# Side-chain chemistry at a nanobody interface with a RelE/ParE toxin

This site posed a problem of mixed chemistry: a binder had to cover aliphatic side chains on helices while accommodating nearby charges and the polar backbone of a strand. The target was a type II toxin-antitoxin system RelE/ParE family toxin from Planctomycetia.

Target sequence: MKYEVVLSLEAVEDVLRITITSQAKAEVVKAAKQIQEALCDDPAGAGEHLSEGLYFIDREPLRGFYTIDKDEMTVEIVQVKLV

Starting nanobody: QVQLVESGGGLVQAGDSLRLSCAASGRTRSILTMAWFRQAPGKEREFVAAIQWILGITYYADSVRGRFTISKDNAKNTVNLRMNSLKSEDTAIYYCAASKGFPTPDSLEAEEYDYWGQGTQVTVSS

All structures were computer models, and all effects on binding were predicted from them rather than measured. Each step was compared with the incumbent, the best design up to that point. Mutations refer to the binder, and numbering is sequential along each chain.

## 1. L32V/F102V/L108F

L32V/F102V/L108F ranked far lower than the starting design and was discarded. In CDR3, F102 had covered target L7, V12, V15, L16 and V29, whereas binder L32 made only marginal contact and L108 nothing steady. The variant could not be placed reliably, leaving the cause unresolved.

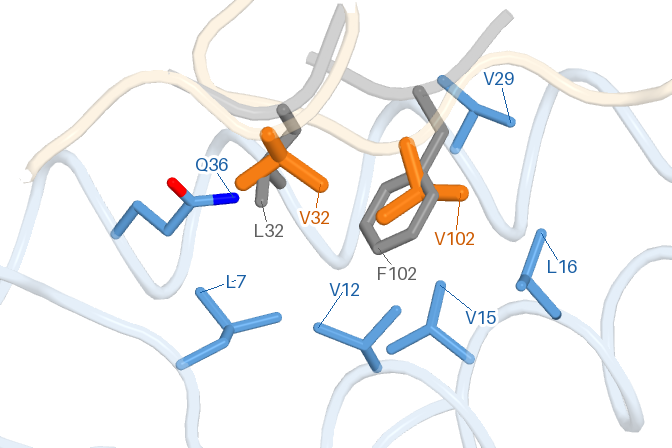
F102V and L32V near target L7, V12 and L16, with old side chains gray, new ones orange and target residues blue. Here and below, any dashes link polar atoms that lie close in one sampled model; the description keeps to bonds found in a majority of the models.

## 2. I54K/G101F/F102V

The calculation favored I54K/G101F/F102V, which became the incumbent. Where glycine had made no lasting contact, F101 lay against target K33 and Q36. V102 only grazed target V29 and Q36, and binder position 54 moved from target V12 to L9. The new ring may have offset the lost one, although its effect was not isolated.

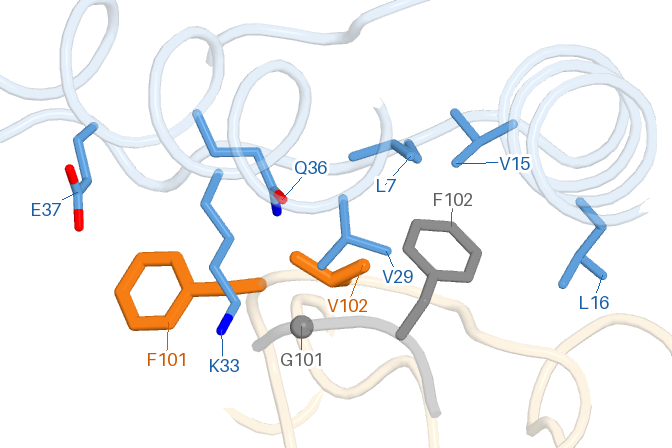
F102V and G101F with target V29, K33 and Q36.

## 3. R27H/S30L/E112F

R27H/S30L/E112F was predicted to impair binding severely and was dropped. Binder R27 had rested on target E4, the S30 backbone had hydrogen-bonded to it, and E112 had skirted target V29 and K33. Disturbing both polar margins may have been too much, but no trustworthy pose emerged to check this.

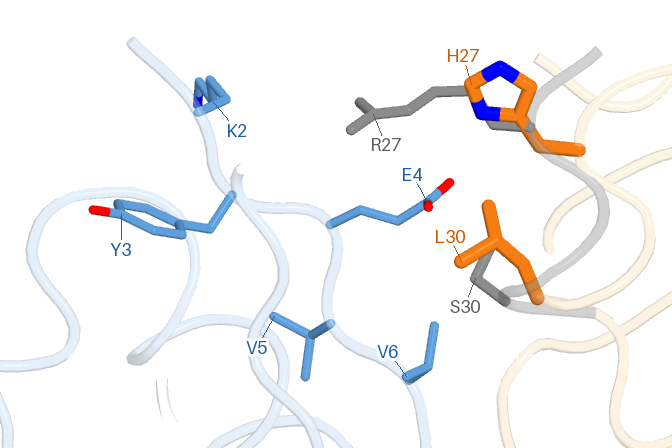
R27H and S30L beside target K2 through V6.

## 4. K54I

Reverting one position with K54I ranked lower, so lysine stayed. Both residues packed against target L9, and the contacts did not explain the difference. The comparison did suggest that this CDR2 lysine had contributed to the gain in step 2.

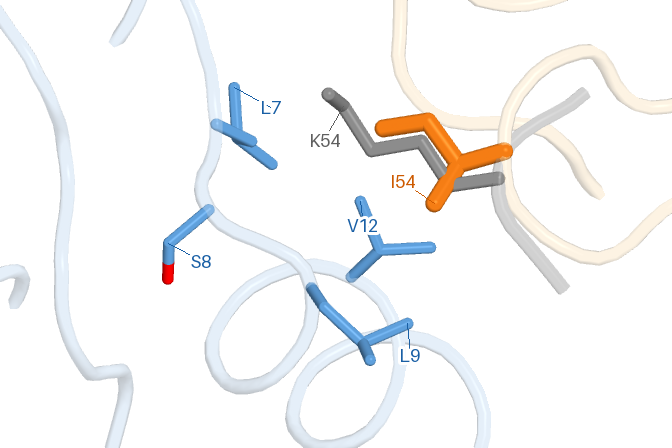
K54I with target L7, L9 and V12.

## 5. R29L

R29L was disfavored by the calculation and set aside. The CDR1 arginine had lain across target E4 and V6, while leucine offered only a backbone hydrogen bond to E4. A long, positive side chain plausibly suited this pairing of acidic and nonpolar strand residues better.

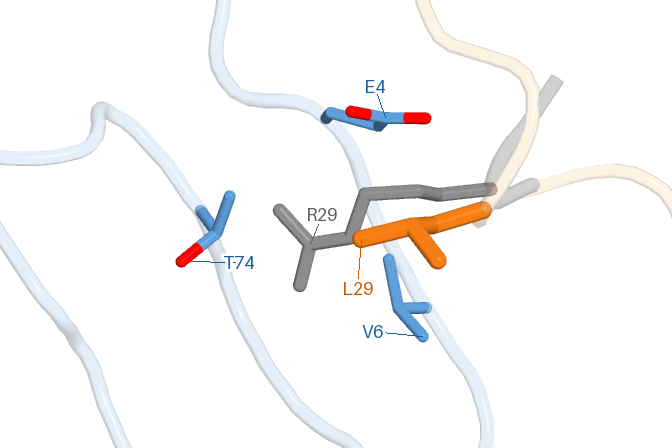
R29L beside target E4, V6 and T74.

## 6. P103L

P103L was predicted to improve binding and was carried forward. Proline and leucine each just brushed target L16, so direct contacts gave no explanation. Removing proline's backbone constraint may have helped CDR3 settle.

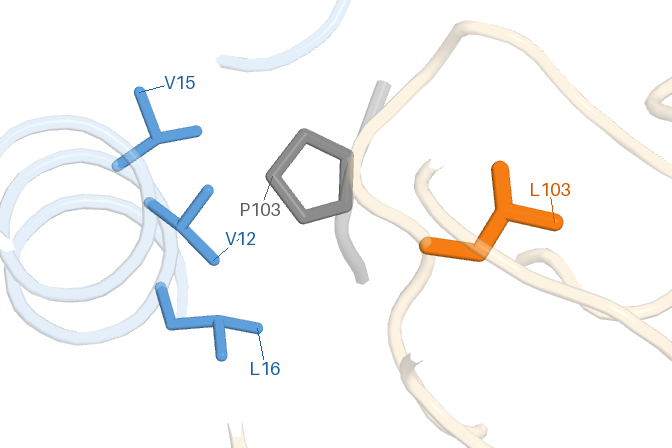
P103L near target V12, V15 and L16.

## 7. E112N

E112N was predicted to be neutral, and the incumbent kept glutamate. A salt bridge to target K33 became a hydrogen bond, suggesting that an uncharged polar partner served this lysine about equally well.

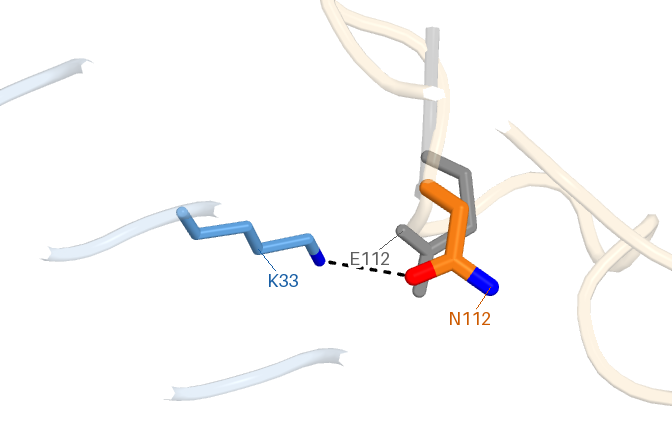
E112N with target K33.

## 8. S30L

S30L was predicted to diminish binding and was not retained. Leucine still touched target E4, but the backbone hydrogen bond to it disappeared, as did the bond from binder R27 to the target K2 backbone. The extra bulk probably disturbed the alignment of CDR1 with the strand.

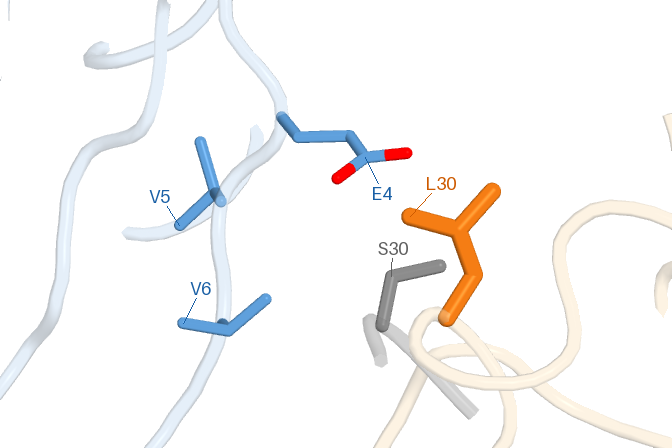
S30L alongside target E4, V5 and V6.

## 9. K100R/T104V/E112N

K100R/T104V/E112N ranked lower, leaving the incumbent in place. R100 lost lysine's backbone hydrogen bond to target Q36, position 104 traded target T19 for L16, and N112 did not hold target K33. Binder R29 gained packing on target E4, but K54 lost a hydrogen bond to the target L7 backbone. The polar losses apparently outweighed the new packing in this background.

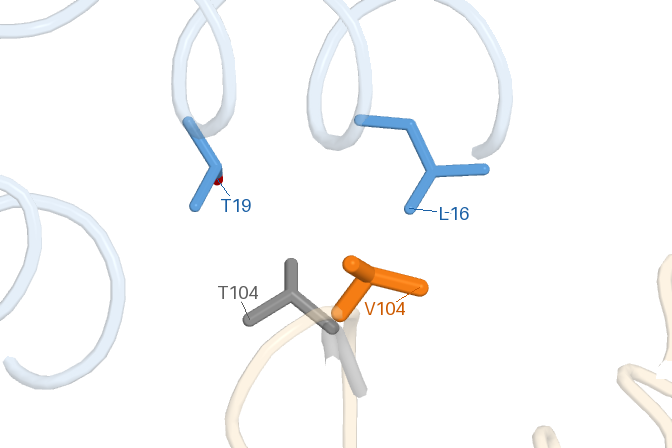
T104V near target L16 and T19.

## 10. L32V/Q52N/S107T

L32V/Q52N/S107T was predicted to be beneficial, and all three mutations were adopted. Binder position 32 shifted from target L7 to V12, while N52 and T107 only skimmed target V12 and V29, respectively. Binder K54 also turned from target L9 to V12, and R29 gained contact with target V6. Closer fitting around V12 may have helped, though no single mutation could be credited.

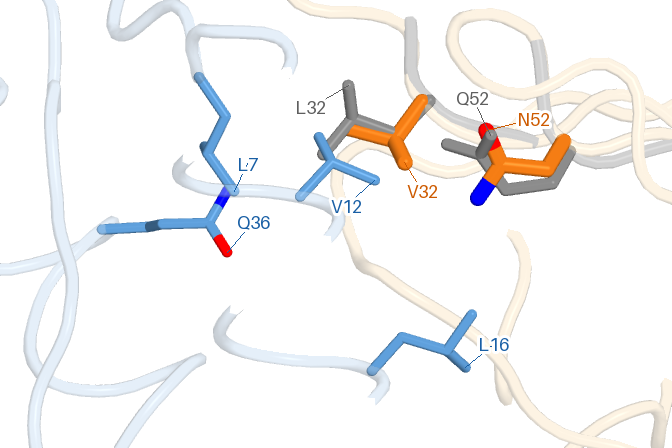
L32V and Q52N with target L7, V12 and L16.

## 11. R27D/F101V/D106P

The calculation strongly disfavored R27D/F101V/D106P, and the incumbent stood. D27 gave up the hydrogen bond to target K2 and brought a negative charge close to target E4. V101 no longer reached target K33 or Q36, while position 106 stayed peripheral. The pose shifted, and binder R29 lost its strand contacts. Repulsion and lost aromatic packing were both plausible causes.

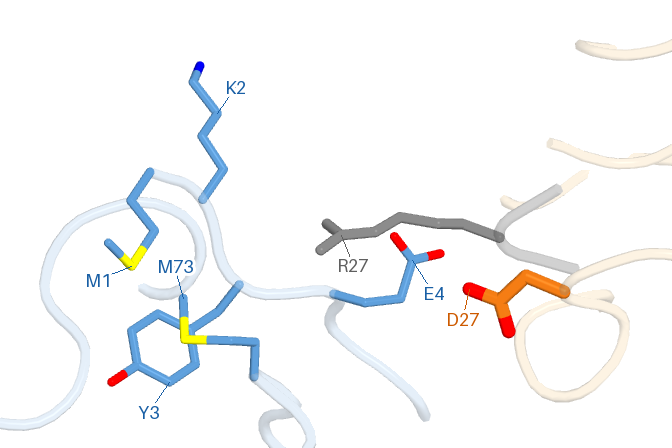
R27D near target K2, Y3 and E4.

## 12. R29L/K100E/T104E

R29L/K100E/T104E ranked far lower and was rejected. Backbone hydrogen bonds to target E4 and Q36 survived, but L29 lacked arginine's packing on target V6. E104 left target T19 for K25 and the A26 backbone. R29L had already been disfavored alone, and the two added carboxylates may have been costly to strip of water.

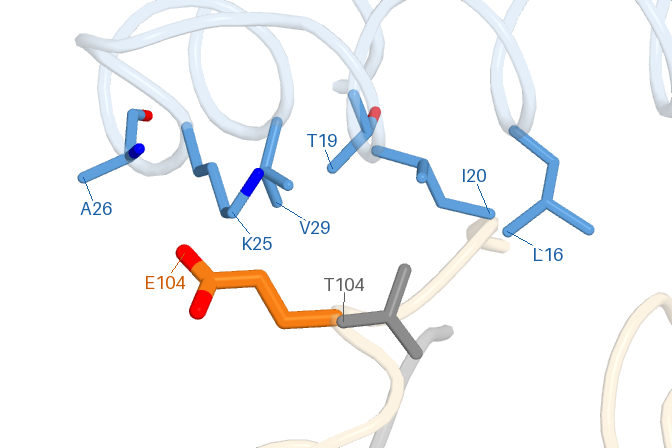
T104E among target T19, K25 and A26.

## 13. W53R

W53R was predicted to boost binding and entered the incumbent. Neither residue engaged the target consistently, so contacts did not account for the gain. An effect on CDR2 shape or long-range electrostatics was possible.

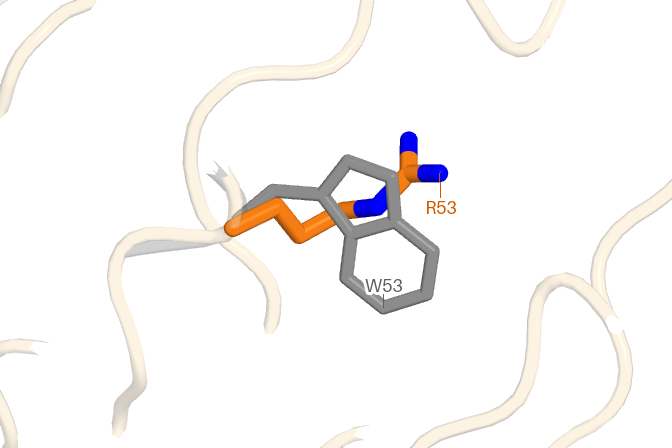
W53R, with no target residue close enough to be drawn.

## 14. L55F

L55F was predicted to be highly deleterious, so leucine remained. Phenylalanine kept the contacts with target L9, V12 and E13 and even added L16. The rigid ring may have fitted this helix less well than leucine despite touching more of it.

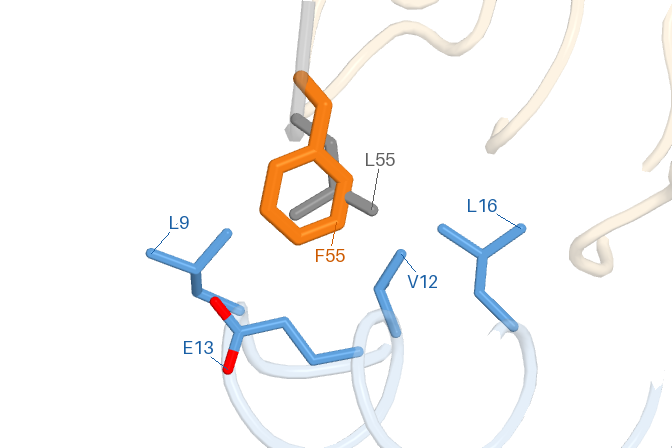
L55F against target L9, V12, E13 and L16.

## 15. F101A/V102W/T104I

F101A/V102W/T104I ranked much lower and was discarded. A101 surrendered the packing on target K33 and Q36. W102 reached target L7, A32, I77 and V80 but abandoned V12 and L16, and binder V32 also lost target V12. I104 kept target T19 and added K25 and V29. These wider contacts apparently could not replace those lost.

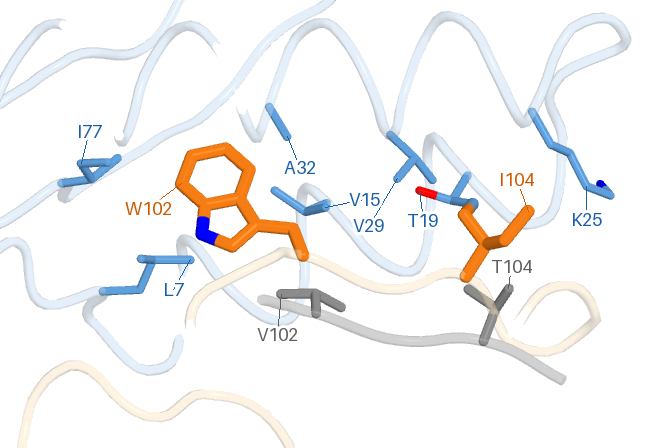
V102W and T104I with target L7, V15, T19 and V29.

## 16. K100L/F101D/T107Y

K100L/F101D/T107Y was predicted to diminish binding sharply and was dropped. L100 preserved the backbone bond to target Q36, D101 formed a salt bridge with target K33 but left Q36, and Y107 found no stable partner. Binder V102 and L103 gained contacts, yet V32, V102 and T104 lost target V12, L16 and T19, respectively. In this combination, charge pairing seemed a poor substitute for aromatic packing.

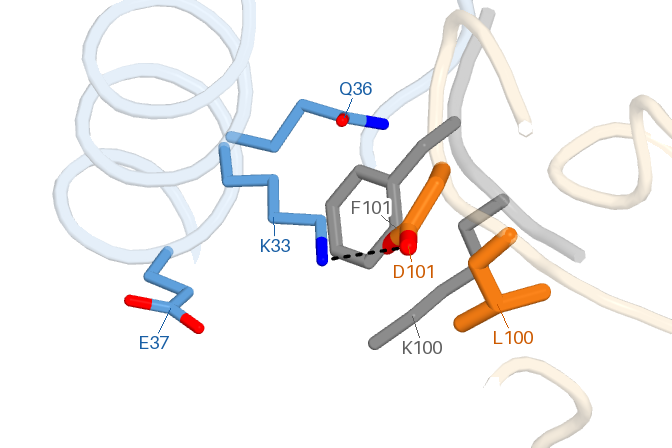
F101D and K100L beside target K33, Q36 and E37.

## 17. K54I/L55K/V102M

K54I/L55K/V102M was heavily disfavored by the calculation and was not kept. All three original residues had touched target V12, and K54 had also bonded to the target L7 backbone. A charge in place of L55 may have compounded the known cost of K54I, but the variant's placement was too uncertain to interpret.

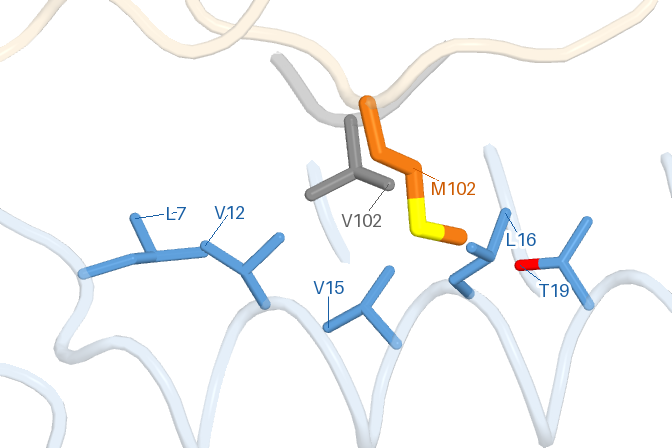
V102M laid onto the earlier design's pose, near target V12, V15 and L16.

## 18. K100R/T104V/E112N

K100R/T104V/E112N, the set from step 9, now ranked higher and was adopted. R100 packed against target Q36, V104 spanned target T19, I20 and K25, and N112 hydrogen-bonded to target K33. Binder F101, L103 and T107 gained target A32, V29 and K25, respectively. The mutations from steps 10 and 13 had presumably changed how CDR3 could sit.

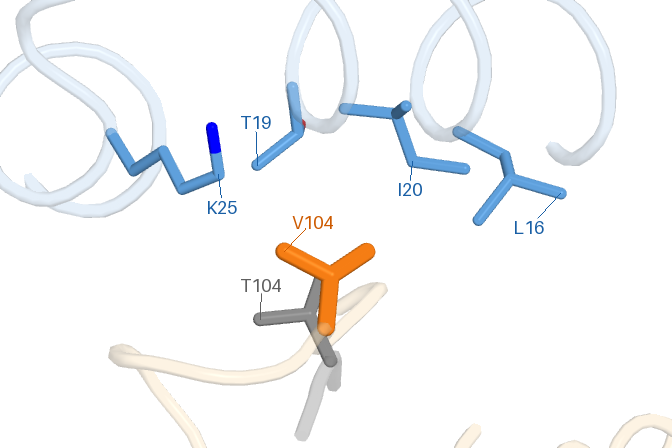
T104V among target T19, I20 and K25.

## What the predictions favored

The design from step 18 was the overall best, ranking far higher than the start with a confidently modelled interface. It carried L32V/Q52N/W53R/I54K/K100R/G101F/F102V/P103L/T104V/S107T/E112N.

Final sequence: QVQLVESGGGLVQAGDSLRLSCAASGRTRSIVTMAWFRQAPGKEREFVAAINRKLGITYYADSVRGRFTISKDNAKNTVNLRMNSLKSEDTAIYYCAASRFVLVPDTLEAENYDYWGQGTQVTVSS

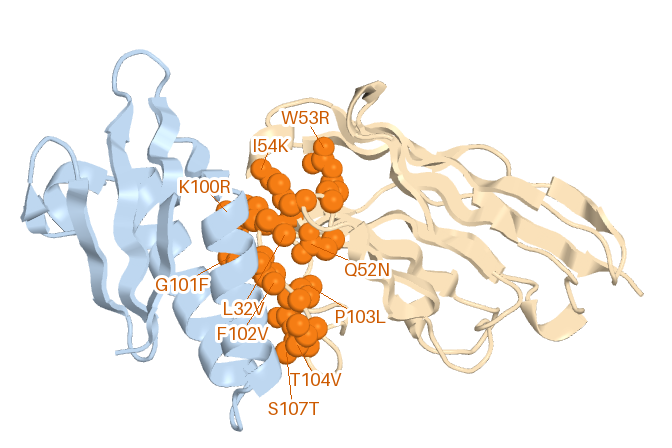
The final complex, with the target pale blue, the binder pale orange and side chains that differ from the start as orange spheres.

Along target K2, E4 and V6, the predictions favored long, positive side chains at binder positions 27 and 29 and a small serine at 30, preserving backbone hydrogen bonds. Around target V12, they preferred lysine at 54 and leucine at 55.

In CDR3, the favored designs placed an aromatic ring at 101 against target K33 and Q36, followed by aliphatic residues at 102 to 104 over the helical surface. Position 100 met target Q36 with lysine or arginine, and 112 could partner target K33 with glutamate or asparagine. Most of these CDR3 preferences came from grouped mutations, and some depended on background.

The calculations argued against extra bulk at 30 or 55 and leucine at 29. Less directly, they also disfavored an acid near target E4 and removal of the ring at 101.